Mutating a minibinder against ArsD

The target is the arsenical resistance operon transcriptional repressor ArsD, from Arthrobacter.

Target sequence: MPAIRIYEDHADTGAGGPDTDQTLMDLADNVRHLQSLGADIVRYDLASEPAAFTQGEIVRMFMQHIGSKGLPLTTVDGITVGTGTYPNRQQLLTFAGLDKATQE

Starting binder sequence: SEEEKIKKFEEKLMKILKIFGRPIPGREPEVEVDFEGINFPKEDYPLIIKAVERVLKNRKLSEREREVLEKLIEYLKRKIKESQ

Predicted starting complex, target first:
Amino acid sequence: MPAIRIYEDHADTGAGGPDTDQTLMDLADNVRHLQSLGADIVRYDLASEPAAFTQGEIVRMFMQHIGSKGLPLTTVDGITVGTGTYPNRQQLLTFAGLDKATQE
Amino acid sequence: SEEEKIKKFEEKLMKILKIFGRPIPGREPEVEVDFEGINFPKEDYPLIIKAVERVLKNRKLSEREREVLEKLIEYLKRKIKESQ
């Protein structure tokens, strides 16, 4: 299973209002669903898991050169697939290899 | 100086390209780069454009890296117009 990592700064996104709240609730539901299917998805929050933001070359460089304002950062097997927006359900399925073209 | 700023921006751009310029092998990623999250000073946008133009002209870039920088120039030019 591809290693999907979503690096987030919830302190910054909390200022985004009701639309951001819904996006984060959708993300949580989608991640939980794909995890129940065996997907290797992990979410990291900067305040809660700061060490995770130092444990990969790409995320380390991201924090050094772009910073927390560029979050969220999504990587698959350590390679950037998204910045600044949260992945939607279809994107997560594709990253996990669980879309209908690869599931069947 | 202005030239020193441009060279600093060129170096930062090469680091940003390392972050965004690698496709996932065997998959067609839709990498959305939110340039608003990159903390560039608005007063320096014209200098950043010059730096992007220099990198595009003077460096060997992959097709993906070139695409990222071309999108960045379009973004910066749009933001300059919106602030006028």

All structures and outcomes here are computed predictions, and none has been confirmed by experiment.

1. Problem: State how the binder mutations Val33→Ile and Val52→Ala alter the predicted interaction with the target. Solution: It is enhanced. The starting binder cannot be placed reliably on ArsD, whereas the mutant can. Its loop residue Ile33 grazes target Thr83, and Ala52, in helix 2, makes no lasting contact, so these contacts hardly explain the gain. The mutant becomes the parent sequence, the best design so far, on which further mutations are made and judged.

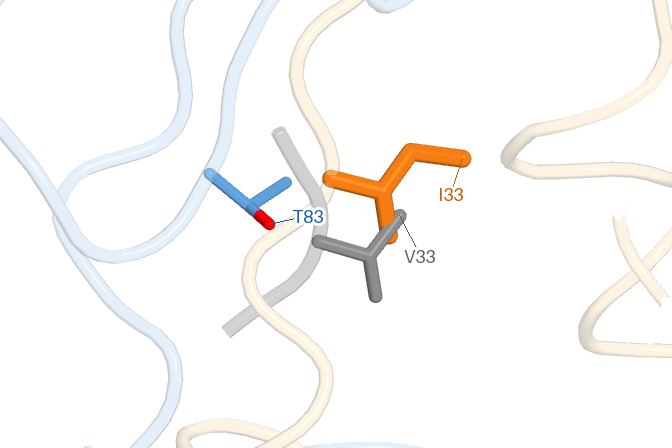
Binder Val33→Ile beside target Thr83, with the old side chain gray, the new one orange and the target blue. Throughout, dashed lines are the polar contacts of just the one model drawn; the discussion ignores those that don't recur across predictions.

2. Problem: If Lys5→Ile and Gly37→Lys go into the binder, is the modelled complex more or less stable? Solution: About equally stable, and the parent sequence stays. Position 5, in helix 1, does not engage the target. In the loop, Lys37 rests against target Lys69 and Gly70, which glycine only brushes, and hydrogen-bonds to the backbone of target Gly84. Losses elsewhere may cancel this: binder Arg27 lets go of target Thr94, and binder Asp34 of target Thr83 and Gly84.

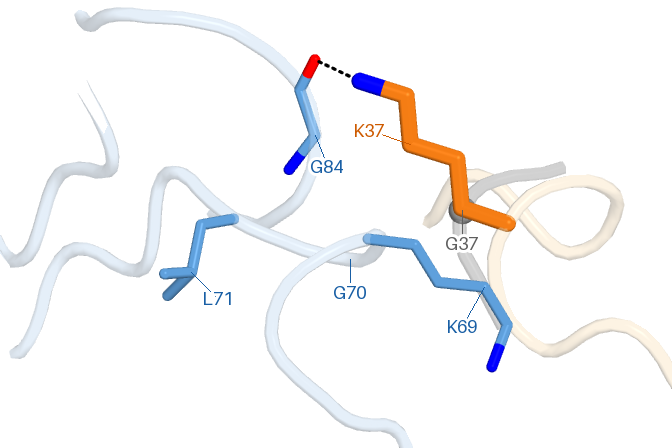
Binder Gly37→Lys with target Lys69, Gly70, Leu71 and Gly84.

3. Problem: True or false: compared with the parent sequence, Lys18→Val with Glu32→Gln changes predicted binding very little. Solution: False; it improves greatly, and both mutations are carried forward. In helix 1, Val18 lies against target Met61, as lysine does. The loop's Gln32 keeps a backbone-to-backbone hydrogen bond with target Thr83 and adds one with Val81, while binder Arg22 gains packing against target Ile79. A nonpolar neighbor for methionine and longer pairing with the target strand may both help, but their effects cannot be separated.

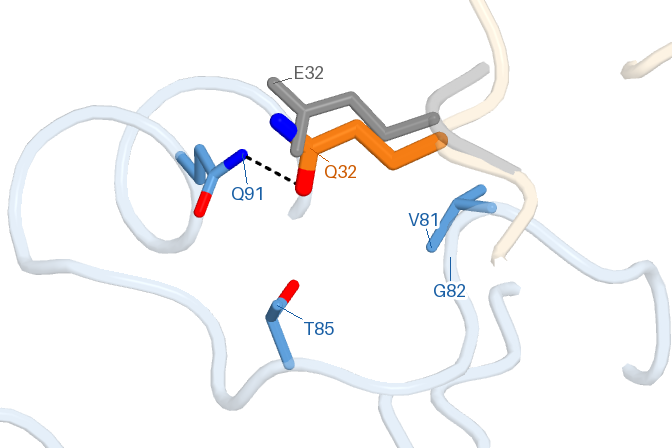
Binder Glu32→Gln with target Val81, Gly82, Thr85 and Gln91.

4. Problem: Are the binder mutations Val18→Glu and Phe40→Leu predicted to strengthen or weaken binding? Solution: They are predicted to weaken it and are dropped. Loop position 40 has no persistent target contact with either side chain. Glu18 still meets target Met61, so the cost may come from placing a carboxylate against a nonpolar side chain, though Leu40 could also affect the binder's own fold.

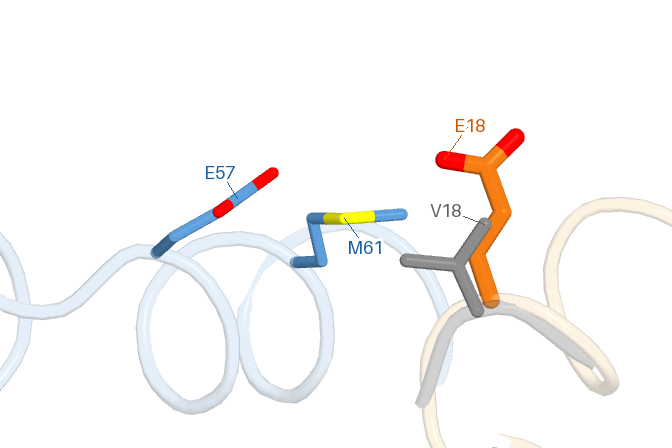
Binder Val18→Glu with target Glu57 and Met61.

5. Problem: Will Phe20→Leu and Asp34→Asn let the binder engage the target more strongly? Solution: No, it is predicted to engage far less strongly, so the parent sequence stands. Phe20, in helix 1, spans target Ile66, Thr80 and Thr83, while leucine reaches only Thr80. Binder Lys15 also loses target Met61. In the loop, Asn34 keeps aspartate's contacts with target Thr83 and Gly84 and adds backbone pairing with Thr83, which makes the missing aromatic ring the likelier cause.

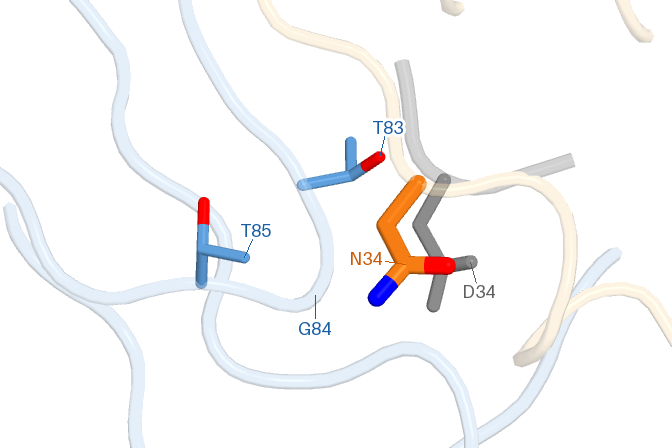
Binder Asp34→Asn with target Thr83, Gly84 and Thr85.

6. Problem: State how Ile16→Tyr and Val18→Glu, both in binder helix 1, alter the computed interaction. Solution: It is greatly diminished, and neither is kept. Tyr16 reaches target His65 and Ile66, where isoleucine has no regular contact, and Glu18 stays on target Met61. However, binder Lys12, Lys15 and Ile19 lose their contacts with target His65, Met61 and Ile66, respectively. The loss exceeds that of mutant 4, which also carries Glu18, suggesting that the bulky tyrosine unseats the helix.

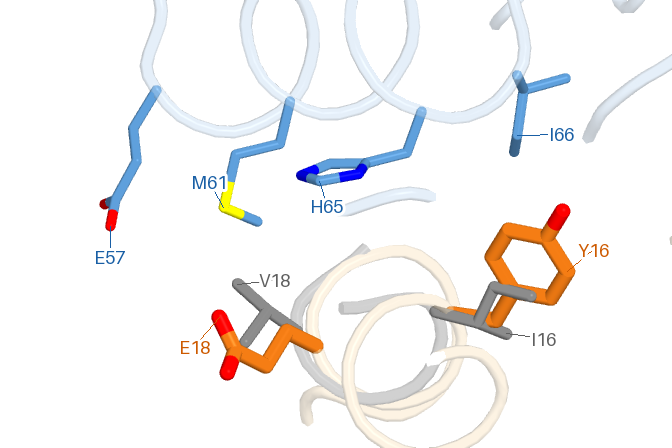
Binder Ile16→Tyr and Val18→Glu with target Glu57, Met61, His65 and Ile66.

7. Problem: If the binder takes the loop mutations Val31→Met and Asn39→Glu, is the complex expected to be more or less stable? Solution: Less stable, so both are set aside. Val31 sits against target Val81, whereas methionine only skims Thr80 and Val81, and binder Arg22 loses target Ile58. Glu39 turns a faint contact with target Lys69 into a salt bridge, which apparently cannot make up for the looser packing.

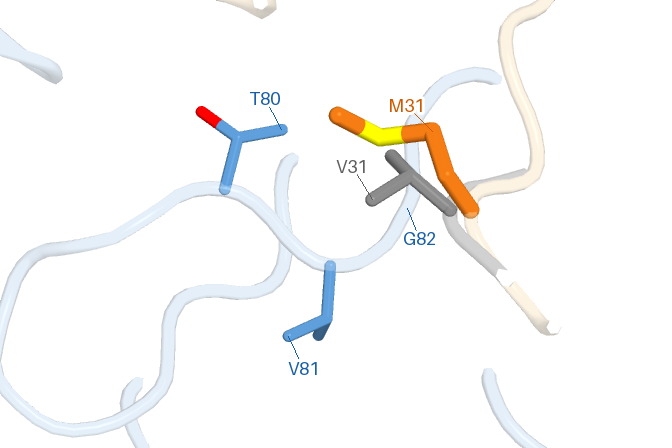
Binder Val31→Met with target Thr80, Val81 and Gly82.

8. Problem: True or false: adding Ile19→Tyr and Arg27→His to the parent sequence changes predicted binding very little. Solution: False; it deteriorates sharply, and the mutant is discarded. In helix 1, Ile19 nestles among target Met61, Phe62 and Ile66, its backbone hydrogen-bonded to target Thr80. The binder's loop residue Arg27 bonds to the backbone of target Thr94. The mutant has no reliable placement, so its contacts are unknown. Tyrosine may be too large for that hydrophobic site, but histidine's shorter reach could matter too.

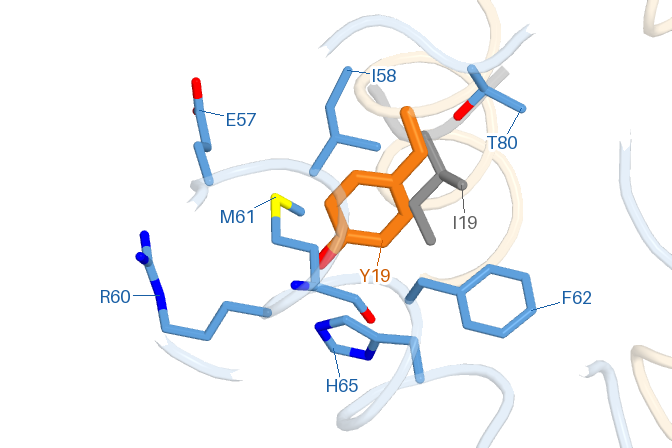
Binder Ile19→Tyr, laid onto the parent sequence's pose, with target residues including Ile58, Met61, Phe62, His65 and Thr80.

9. Problem: Are Phe20→Asn and Gly37→Tyr predicted to strengthen or weaken the binder's hold? Solution: They are predicted to weaken it severely, and neither is kept. No dependable bound arrangement emerges. Small, polar asparagine is unlikely to replace the ring's packing against target Ile66, Thr80 and Thr83, a reading consistent with mutant 5. Tyr37 might also fit poorly where glycine lies close to target Lys69 and Gly70.

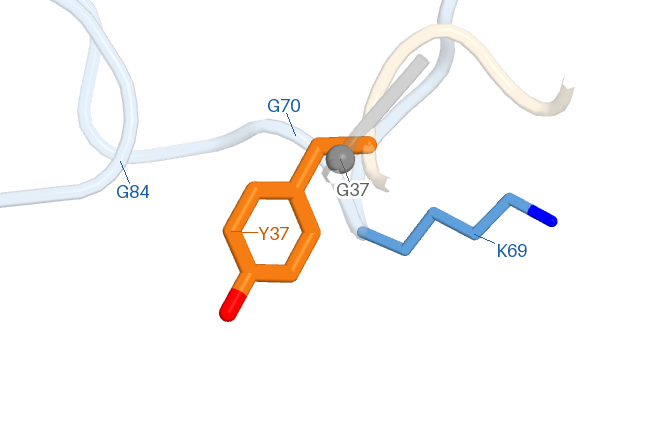
Binder Gly37→Tyr, laid onto the parent sequence's pose, with target Lys69, Gly70 and Gly84.

10. Problem: Will Lys12→Ser and Val18→Phe, in helix 1, let the binder engage the target more strongly? Solution: No, predicted binding is far weaker, and the parent sequence remains. Serine loses lysine's hydrogen bond to the backbone of target His65. Phe18 extends beyond target Met61 to Glu57 and Ile58, yet binder Lys15 loses Met61 and binder Val31 loses target Val81. The larger ring may win local contacts at the expense of the overall fit.

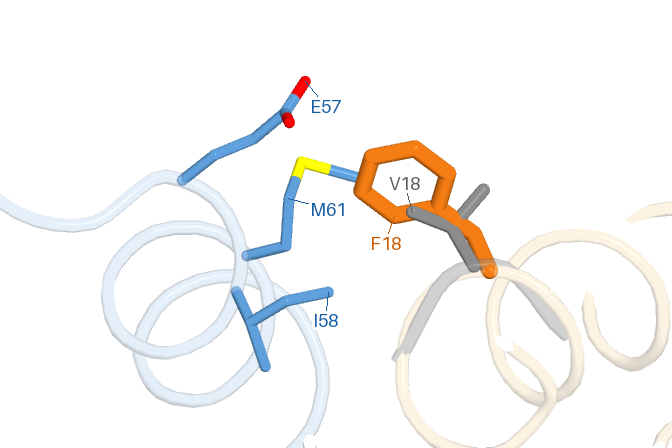
Binder Val18→Phe with target Glu57, Ile58 and Met61.

11. Problem: State how Lys15→Gly and Asp34→Asn alter the binder's modelled interaction with the target. Solution: It is greatly diminished, and both are dropped. Lys15 lies along target Met61 and His65, which glycine scarcely reaches, and glycine may also destabilize helix 1. Asn34 now only brushes target Thr83 and Gly84, losing aspartate's hydrogen bond and packing. Since it keeps those contacts in mutant 5, their loss here may reflect a wider shift.

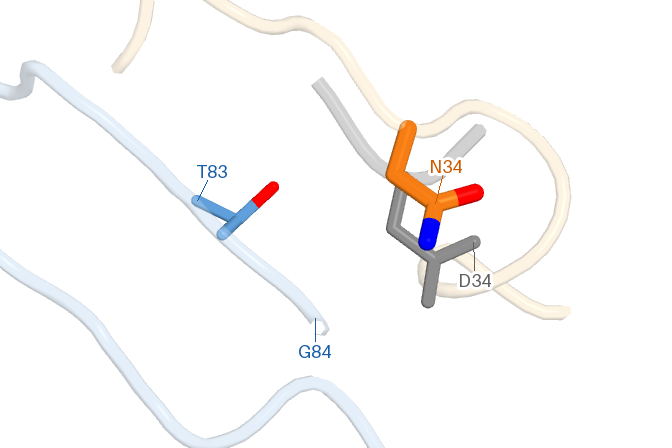
Binder Asp34→Asn with target Thr83 and Gly84.

12. Problem: If Pro29→Ile and Glu63→Lys go into the binder, is the predicted complex more or less stable? Solution: Far more stable, and this mutant becomes the parent sequence. Loop residue Pro29 has no lasting target contact, but isoleucine packs against target Val81 and Phe95, and binder Ile24 gains target Val76. Position 63, in helix 3, stays off the interface. The added hydrophobic packing is the likely reason, although an indirect effect of the charge reversal is possible.

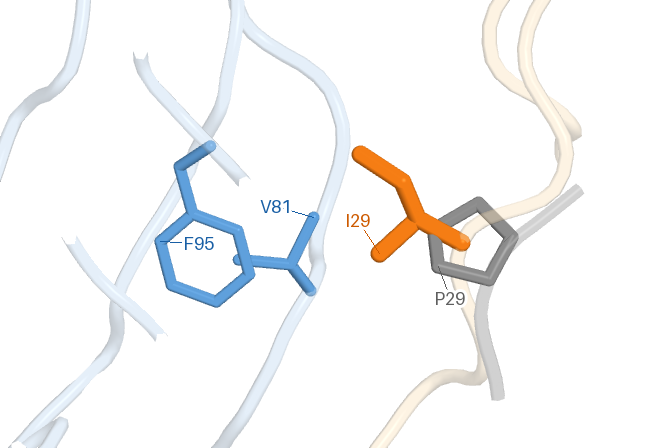
Binder Pro29→Ile with target Val81 and Phe95.

13. Problem: True or false: the loop mutations Arg22→Trp and Ile33→Thr change the parent sequence's predicted binding very little. Solution: False; it deteriorates greatly, and neither is kept. Arg22 forms a salt bridge with target Glu57 and lies against Ile58 and Ile79, while tryptophan retains only Ile58. Binder Lys12, Lys15 and Ile38 lose contacts with the target helix. Position 33 grazes target Thr83 either way. A poorly fitting indole, a more polar residue at 33, or both may disturb the interface.

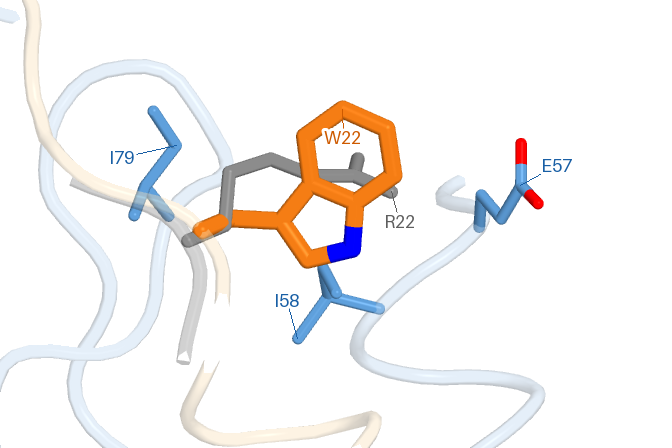
Binder Arg22→Trp with target Glu57, Ile58 and Ile79.

14. Problem: Are the binder mutations Lys15→Ile and Glu30→Pro predicted to strengthen or weaken binding? Solution: Neither; predicted binding stays about the same, and the parent sequence is retained. Ile15 keeps target His65 but not Met61, and loop position 30 still just skims target Val81. Binder Lys12 loses its bond to target His65, and binder Ile16 its packing against target Ile66. These contacts seem dispensable here, unless the mutations compensate in some unseen way.

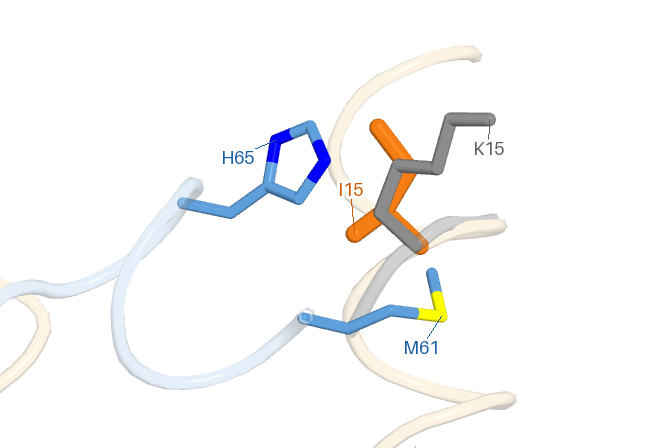
Binder Lys15→Ile with target Met61 and His65.

15. Problem: Will Arg22→Gln and Pro23→Ser let the binder engage the target more strongly? Solution: No, it is predicted to engage about as strongly, so neither is adopted. Gln22 gives up the salt bridge with target Glu57 but keeps Ile58 and Ile79, and the binder's loop position 23 remains in light contact with Ile79. Together with mutant 13, this suggests that fitting against both isoleucines matters more than charge.

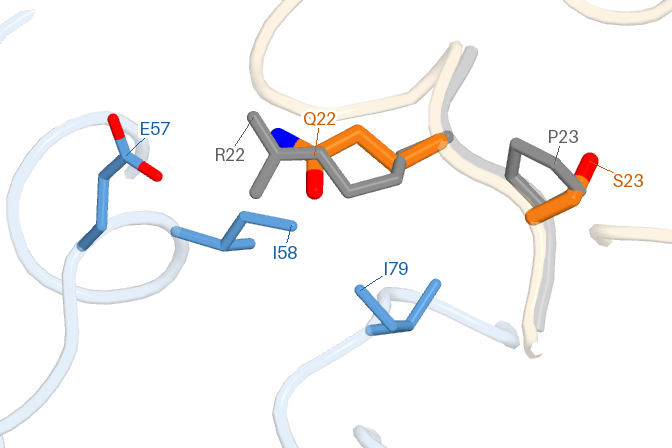
Binder Arg22→Gln and Pro23→Ser with target Glu57, Ile58 and Ile79.

16. Problem: State how Lys15→Asp and Arg27→His alter the binder's computed interaction with the target. Solution: It is greatly diminished, and the parent sequence stands. His27 loses arginine's hydrogen bonds to the backbone of target Thr94 and Phe95. Asp15 still meets target Met61 and His65, and binder Ile24 gains target Val81. The lost bonds are a plausible cause, as His27 also appears in mutant 8, but aspartate's poor fit in helices may contribute.

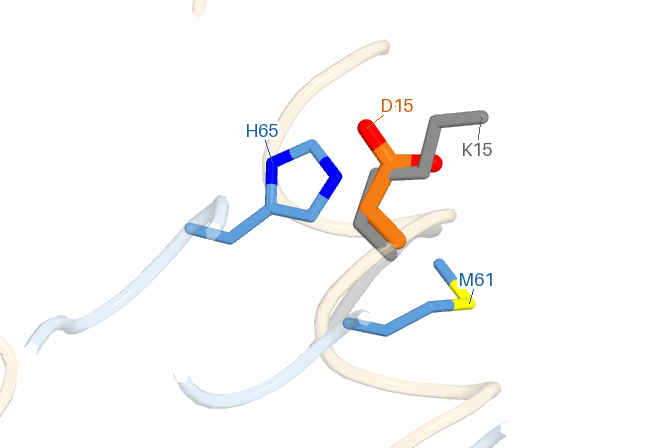
Binder Lys15→Asp with target Met61 and His65.

17. Problem: If Gln32→Asn and Ile33→Val go into the binder, is the modelled complex more or less stable? Solution: Less stable, and both are dropped. Asn32 preserves the backbone pairing with target Val81 and Thr83, and Val33 still grazes Thr83. Binder Ile16 loses target Ile66, but mutant 14 tolerates that, so the contacts leave the result unexplained. A preference for isoleucine at 33 would agree with mutants 1 and 13.

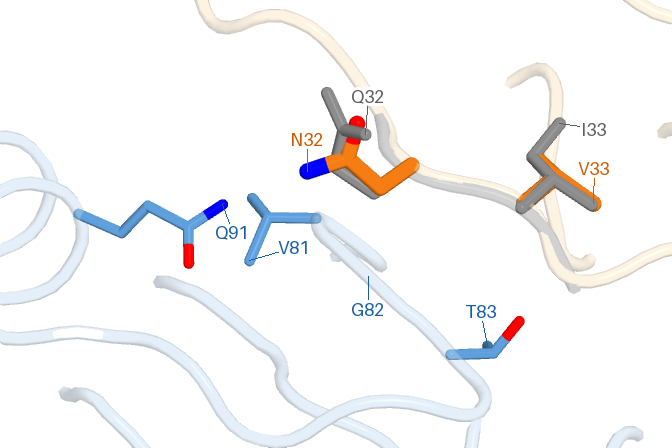
Binder Gln32→Asn and Ile33→Val with target Val81, Gly82, Thr83 and Gln91.

The best design overall is mutant 12, which carries Lys18→Val, Pro29→Ile, Glu32→Gln, Val33→Ile, Val52→Ala and Glu63→Lys. It has a confidently modelled interface and is predicted to bind far better than the starting binder.

Final binder sequence: SEEEKIKKFEEKLMKILVIFGRPIPGREIEVQIDFEGINFPKEDYPLIIKAAERVLKNRKLSKREREVLEKLIEYLKRKIKESQ

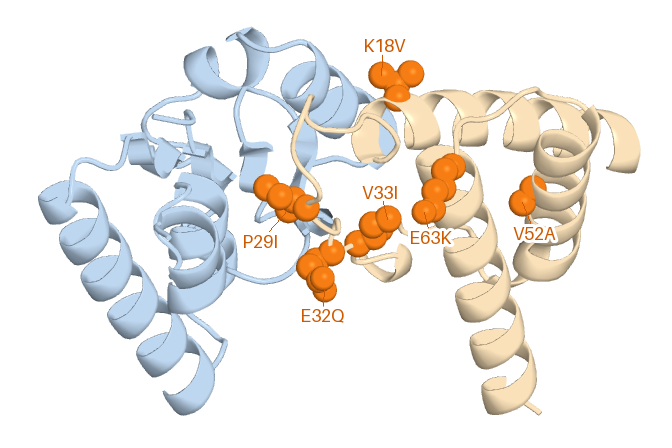
The whole final complex, with the target pale blue, the binder pale orange and the side chains that differ from the start as orange spheres.

Against ArsD, the predictions favor close hydrophobic packing supported by backbone hydrogen bonds, though the paired mutations make each preference an inference. On binder helix 1, they favor compact, nonpolar Val18 against target Met61, branched Ile19 against Met61, Phe62 and Ile66, and aromatic Phe20 across Ile66, Thr80 and Thr83. Position 15 suits lysine or isoleucine beside target His65.

In the binder's following loop, they favor a long, flexible arginine or glutamine at 22 over target Ile58 and Ile79, and Arg27 reaching the backbone of target Thr94 and Phe95. The binder's aliphatic Ile24, Ile29 and Val31 cover target Val76, Ile79, Val81 and Phe95. Binder Gln32 and Asp34, with isoleucine preferred between them, bond through their backbones to the target strand.

The predictions disfavor bulky aromatics at binder positions 16, 18, 19 and 22, glutamate at 18, glycine or aspartate at 15, smaller residues at 20, histidine at 27 and methionine at 31. New contacts near target Lys69 bring no predicted gain when contacts elsewhere are lost.